Shaping an antibody against subunit 6 of ubiquinol cytochrome c reductase

The starting design is an antibody Fv that sits across two helices of its target, and the loop between them. The target is ubiquinol cytochrome c reductase subunit 6 from Ectocarpus.

Target sequence: MDDDEPVDPLTGIRATCGETTACSATMSEYKACVERVTSKGFGTCEPWFFDYISCVDKCAAPKIMKATK

Starting design: VH: EVQLQQSGPELVKPGASVKMSCKASGYTFTDNTMHWNKQSHGKSLEWIGYIFPLFGNTGYNHKFKGKATLTVDKSSSTAYMDVRTLTSEDSAVYYCGRSSKDGGMYWGQGTTLTVSS VL: DVLMTQTPLSLPVSLGDQASISCRSSQTLLYSNGNTYLEWYLQKPGQSPKLLIYKVSNRASGVPDRFSGSGSGTDFTLKISRVEAEDLGVYYCFQRLHIPYTFGGGTKLEIK

Computed backbone of the complex, before any changes:
């Protein structure tokens, strides 16, 4: 019996945010980058990944504030 | 605070493999990338590759393809690098480095690898 | 591979001097999103490199404002307005737009 505090809601909230239309679009761009780099053998996908992370951060921030009050 | 704690020094014989670790704390492991860099004695730094812990996707410097393999364990927030078929040219200090959406790498303390017969 | 050429290789200074280090890349580091992916690191003796500057001119957290970065495209500069003893070590520029990511050869800042 160790559940007095809420389990970290961040993981669930961020997963839900990742599936929104906006963040799914940024994830699609990241995946397209991965395919291009695999086929061409050069290029970086970090900027696309961090666009996705930024989208998730934007979506998640208000939801985390509500969940932790 | 961001901390990257790397495994201890390794002394190994030519032909062997080594797997070194980088345990991350103080940030969300899966929201960031992990990089590995090599610094041979008296030489500049070389970037080995990166891994996206969220998905396990990697990118490698062509000079290290087939030589180094990057993996992560998300449950322990730990990154690993396996270096195979060791020669004396692999003797170096190896650093892990975490990058975030803001840019830049925050570096671990380094793991010294010595390959000698 | 993108070649990163630093000058000078060694930079002797007196404490309190201004120091300036040049880094040139063999390809543009400007990406289509408007960002330029050039970083500066300081490695003090016996230590890991530490981030000073990212995206050309942004100081990392905790980096004193005597450090400034500038430049665009392929030509970049790190300036230290008043060198202190804690600033001594080897400075590296680093590009992270083109795989493989590459470091400059280093510039050793030392007391003359």

Binder residues carry H: or L: for the heavy or light chain, and target residues have no prefix. Numbering is sequential along each chain, not by an antibody scheme. All structures and outcomes here are computed predictions, not measurements.

The target's E46 is ringed by hydrogen bonds from H:T33, H:H35 and L:Y101 and a salt bridge from L:R96. CDR-H2 covers M27, Y30, V34 and F49, while the light chain meets the stretch from G43 to W48. H:D31 pairs with R14, and H:K101 with D57. Each mutant is built on, and compared with, the best design so far, called the incumbent.

The first mutant, H:N32D+H:Y50F+L:N33E, shows a steep predicted decline from the starting design. No reliable binding pose emerges. In CDR-H2, H:Y50 donates a hydrogen bond to the backbone of C45, which phenylalanine cannot do. The two asparagines have little or no target contact, but replacing them adds negative charge facing an acidic protein. Either effect could contribute.

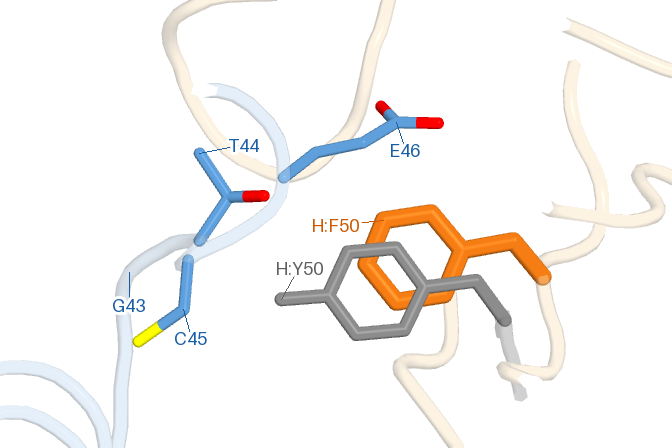
H:Y50F beside G43, T44, C45 and E46, with the old side chain gray, the new one orange and target residues blue. Dashes in these pictures mark polar contacts in a single prediction; the description keeps to bonds found in a majority of the models.

For predicted binding, H:D31L+H:N57Y+L:Y101F is strongly detrimental. The model cannot place this mutant with confidence. Leucine forfeits the salt bridge from CDR-H1 to R14, tyrosine puts a bulky ring where H:N57 bonds to Y30, and phenylalanine lacks the hydroxyl that links L:Y101 to T44 and E46. The blame cannot be divided among them.

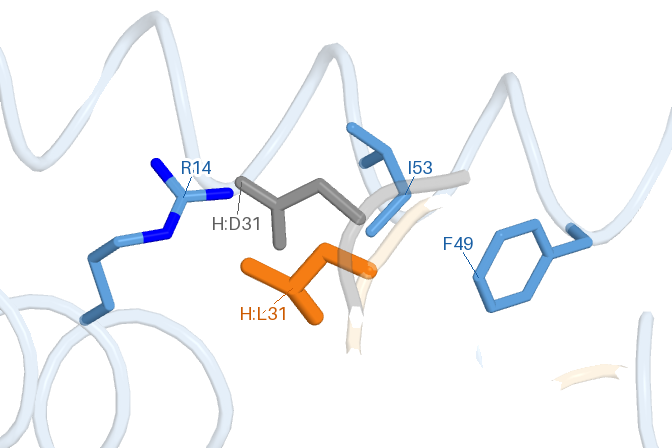
H:D31L near R14, F49 and I53, with the mutant laid onto the earlier design's pose.

Modeling suggests that H:L54W costs the binder affinity. The leucine in CDR-H2 rests against F49, whereas tryptophan finds no lasting contact. New light-chain contacts with P47 and W48 do not compensate. The large ring probably fits this spot less well than a compact branched side chain.

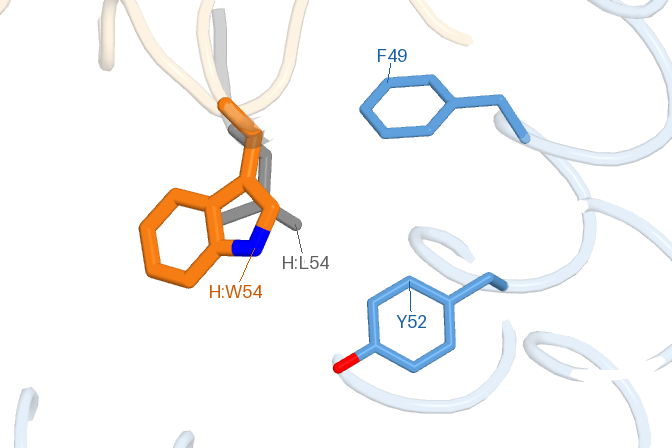
H:L54W with F49 and Y52.

Next comes L:Y31H+L:I99T, predicted to bind more tightly than the incumbent. In CDR-L1, histidine keeps the contact with P47 but gives up the hydrogen bond to W48. In CDR-L3, threonine lies against G43 and T44 as isoleucine did, and adds a hydrogen bond to the G43 backbone. A small hydroxyl suits the exposed backbone of a loop, although neither mutation is tested alone. This mutant becomes the incumbent.

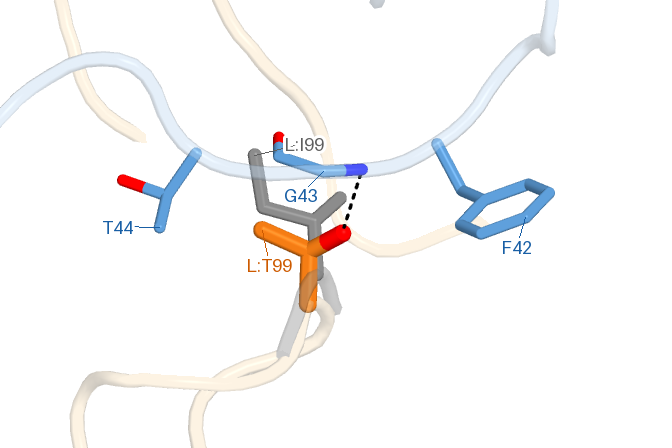
L:I99T against F42, G43 and T44.

With H:F55S, predicted affinity improves again. The phenylalanine in CDR-H2 touches M27, Y30 and F49, and serine trades all this for a hydrogen bond to Y30. Removing hydrophobic contact often weakens an interface, but here a small polar group appears to be worth more than the ring. The serine is carried forward.

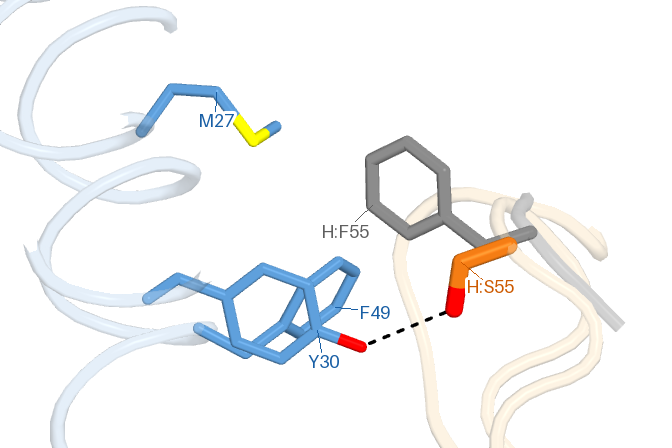
H:F55S with M27, Y30 and F49.

H:T33V is neutral for predicted binding. Valine has the shape of threonine without the hydroxyl, so this CDR-H1 position loses its hydrogen bond to E46. It still touches E46 and F50 and now reaches F49, while H:S99 takes up a hydrogen bond to E46. These exchanges seem to cancel, and the incumbent stays.

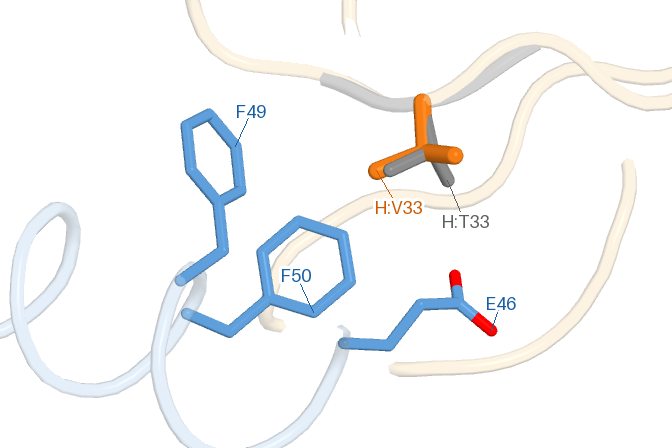
H:T33V among E46, F49 and F50.

In the model, H:N57V+L:Y37F leaves affinity about where it was. Valine keeps the contact with V34 but cannot hydrogen bond to Y30. In CDR-L1, phenylalanine settles against P47, which the tyrosine only grazed. A small gain may offset a small loss, or both may matter little. Neither mutation is kept.

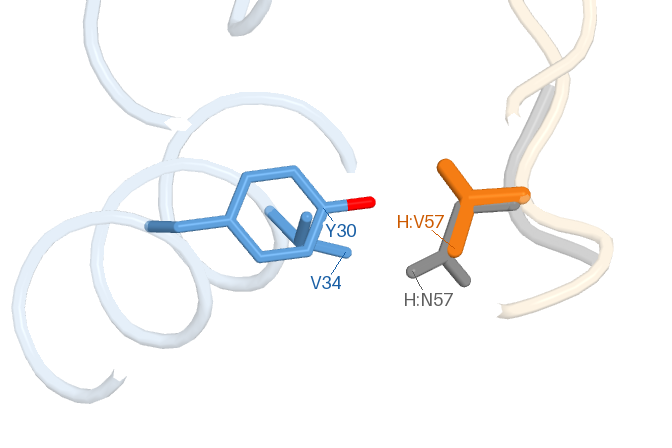
H:N57V beside Y30 and V34.

The mutant H:S99N+H:S100T+L:T99A is expected to bind far more loosely than the incumbent. Its pose is uncertain. Alanine removes the hydroxyl that bonds to the G43 backbone. The two CDR-H3 serines make only glancing contact, with F50 and, for H:S99, also E46, but larger residues might crowd the interface or reshape the loop.

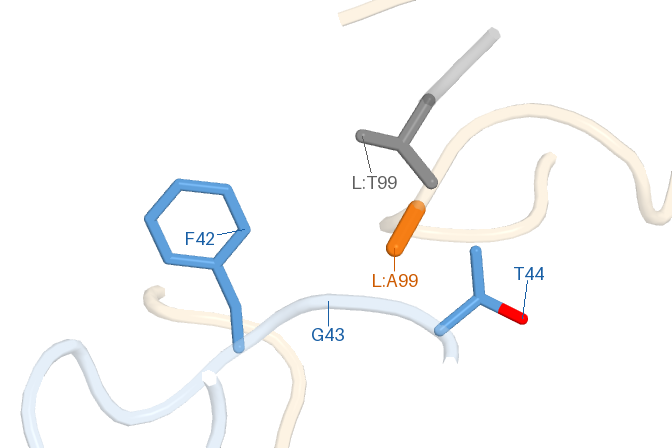
L:T99A next to F42, G43 and T44.

H:D31S+H:L54G also brings a steep decline in predicted affinity. No dependable pose is found. Serine cannot replace the salt bridge to R14, and glycine leaves no side chain to cover F49. The loss of either could matter, and glycine may also make CDR-H2 more flexible.

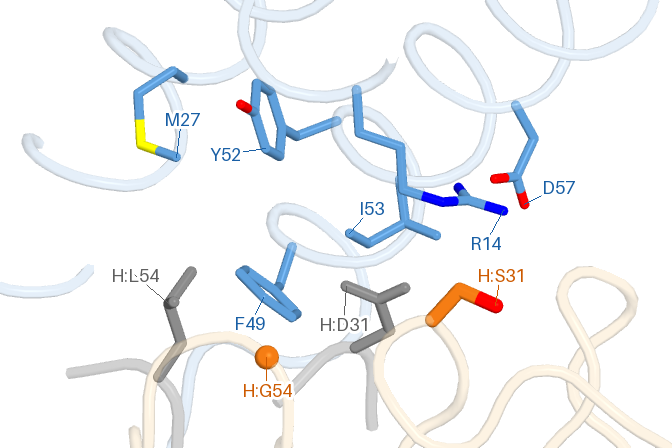
H:D31S+H:L54G with R14, F49, Y52 and I53.

For modeled binding, H:F52A+H:S100N+L:L97Y is highly detrimental. Again the complex is not confidently resolved. The H:F52 ring in CDR-H2 nestles among Y30, C45, E46 and F49, and alanine would leave that space largely empty. This is the likeliest cause, although the other mutations, both enlarging residues that scarcely meet the target, may share in it.

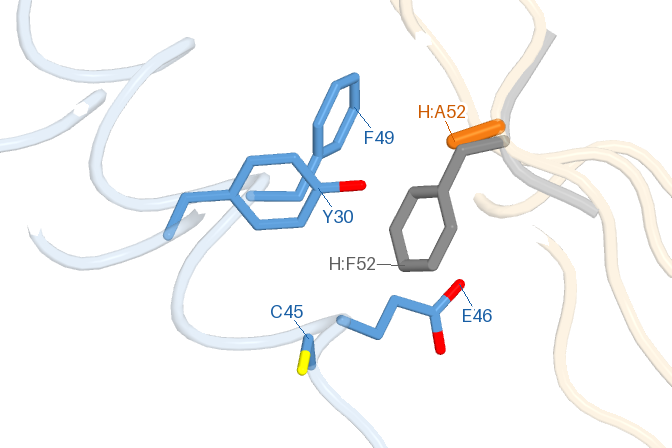
H:F52A among Y30, C45, E46 and F49.

Modeling suggests that upon H:K101V the binder loses much of its affinity. The CDR-H3 lysine lays its chain against F50 and forms a salt bridge with D57. Valine still touches F50 and picks up S54, but the salt bridge is gone, as is the contact of H:T33 with F50. This single mutation argues that the position needs reach and positive charge as well as hydrophobic contact.

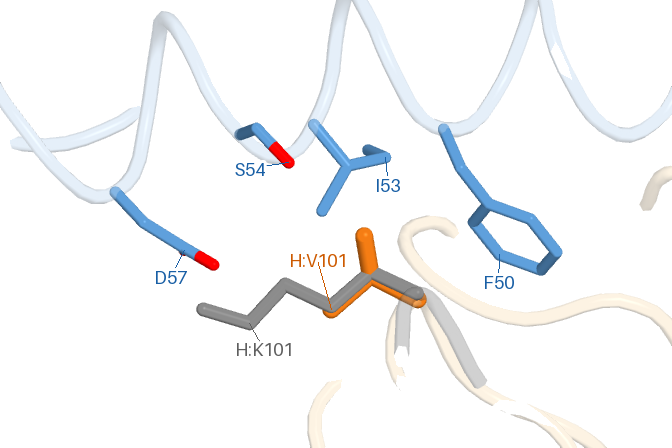
H:K101V with F50, I53, S54 and D57.

The combination H:T33V+H:N57D+L:L97R is a tighter predicted binder than the incumbent. Valine again reaches F49, and H:S99 again bonds to E46. Aspartate keeps the asparagine's hydrogen bond to Y30 and its contact with V34, while arginine in CDR-L3 only brushes T44, as leucine did. Since H:T33V alone is neutral, the gain presumably involves the new charges, but the contacts do not explain it. All three mutations are carried forward.

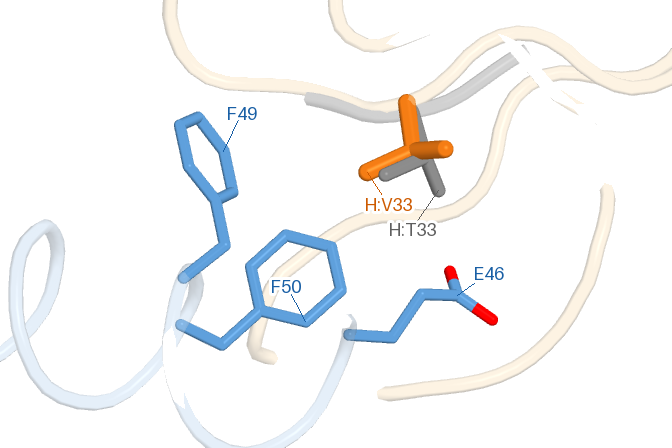
H:T33V with E46, F49 and F50.

Predicted affinity falls sharply with H:F52Y+H:S55G+L:R97N. Tyrosine gains a hydrogen bond to the E46 backbone but loses touch with C45, glycine abandons Y30, and asparagine makes a backbone-to-backbone bond with G43. Elsewhere, H:Y50 lets go of C45 and E46, H:D57 leaves V34, and H:D31 comes close to the target's like-charged D57. The interface appears to shift, costing more than the new bonds return.

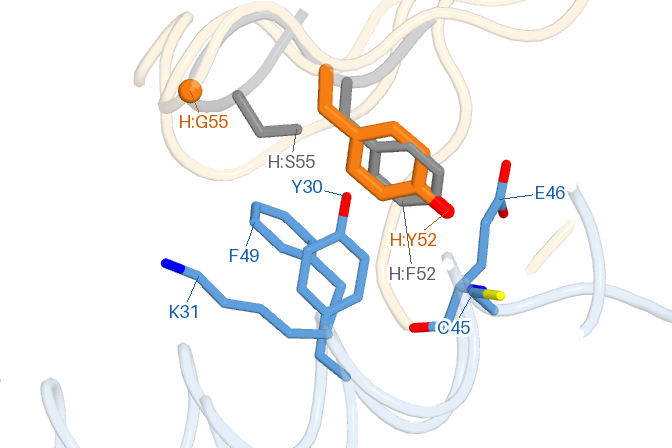
H:F52Y+H:S55G with Y30, C45, E46 and F49.

Restoring three starting residues, H:V33T+H:S55F+H:D57N, is detrimental to predicted binding. Threonine regains its hydrogen bond to E46 but loses F49, and H:S99 releases E46. Phenylalanine returns to M27, Y30 and F49, while asparagine holds Y30 but not V34. The result agrees with the earlier preference for H:S55, without isolating it.

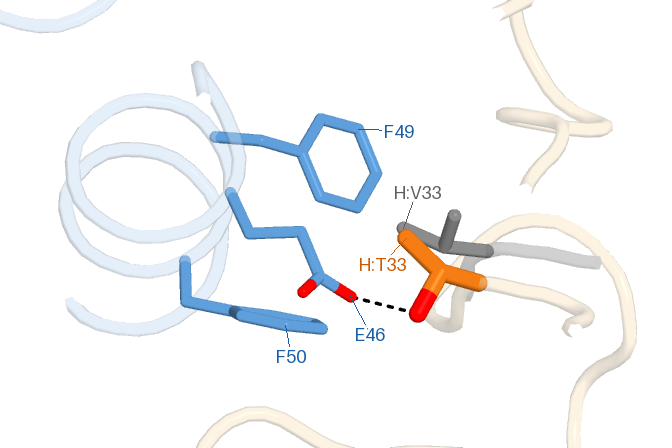
H:V33T beside E46, F49 and F50.

With L:Y101E, the model indicates a loss of affinity. The CDR-L3 tyrosine both touches and hydrogen bonds to T44 and E46. Glutamate gives up these interactions and puts a negative charge near E46, where repulsion is likely. H:Y50 gains a hold on T44 as L:T99 loses its own, and this does not make up the difference.

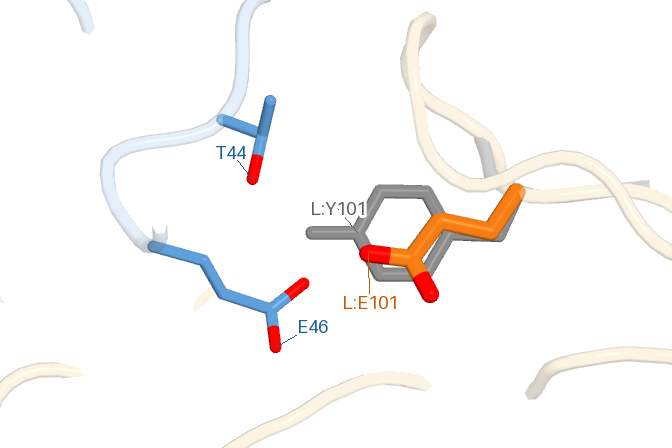
L:Y101E facing T44 and E46.

The best design overall is therefore H:T33V+H:F55S+H:N57D+L:Y31H+L:L97R+L:I99T. It has a confidently modeled interface and is predicted to bind far better than the starting design.

Final design: VH: EVQLQQSGPELVKPGASVKMSCKASGYTFTDNVMHWNKQSHGKSLEWIGYIFPLSGDTGYNHKFKGKATLTVDKSSSTAYMDVRTLTSEDSAVYYCGRSSKDGGMYWGQGTTLTVSS VL: DVLMTQTPLSLPVSLGDQASISCRSSQTLLHSNGNTYLEWYLQKPGQSPKLLIYKVSNRASGVPDRFSGSGSGTDFTLKISRVEAEDLGVYYCFQRRHTPYTFGGGTKLEIK

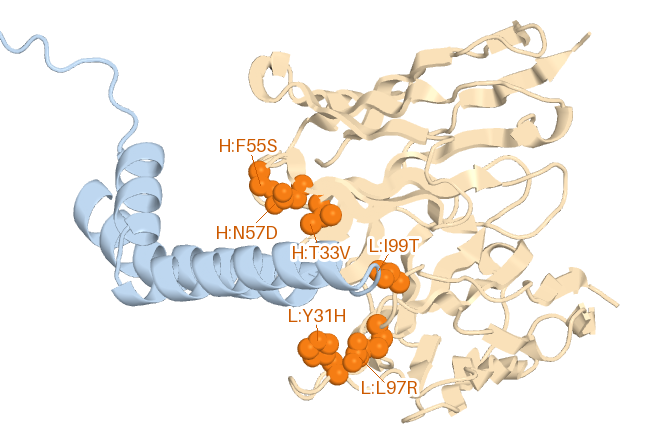
The whole final complex, with the target pale blue, the binder pale orange and side chains that differ from the start as orange spheres.

The predictions favor a binder that surrounds E46 with hydrogen-bond donors and positive charge, supplied here by H:H35, H:S99, L:Y101 and L:R96, with H:Y50 holding the neighboring C45 backbone. They also favor a long basic side chain at H:101, crossing F50 to reach D57. An acid at H:31 facing R14 and a phenylalanine at H:52 between Y30 and F49 seem worth keeping, though both are changed only alongside other mutations.

Around this core, modest side chains fare best in the models: leucine at H:54 against F49, valine or threonine at H:33, and small polar residues at H:55 and H:57 for Y30. Threonine at L:99 for the G43 backbone, histidine at L:31 against P47 and arginine at L:97 are supported only in combinations. The predictions disfavor an acid at L:101 beside E46, a short neutral residue at H:101, and large aromatic rings at H:54 or H:55.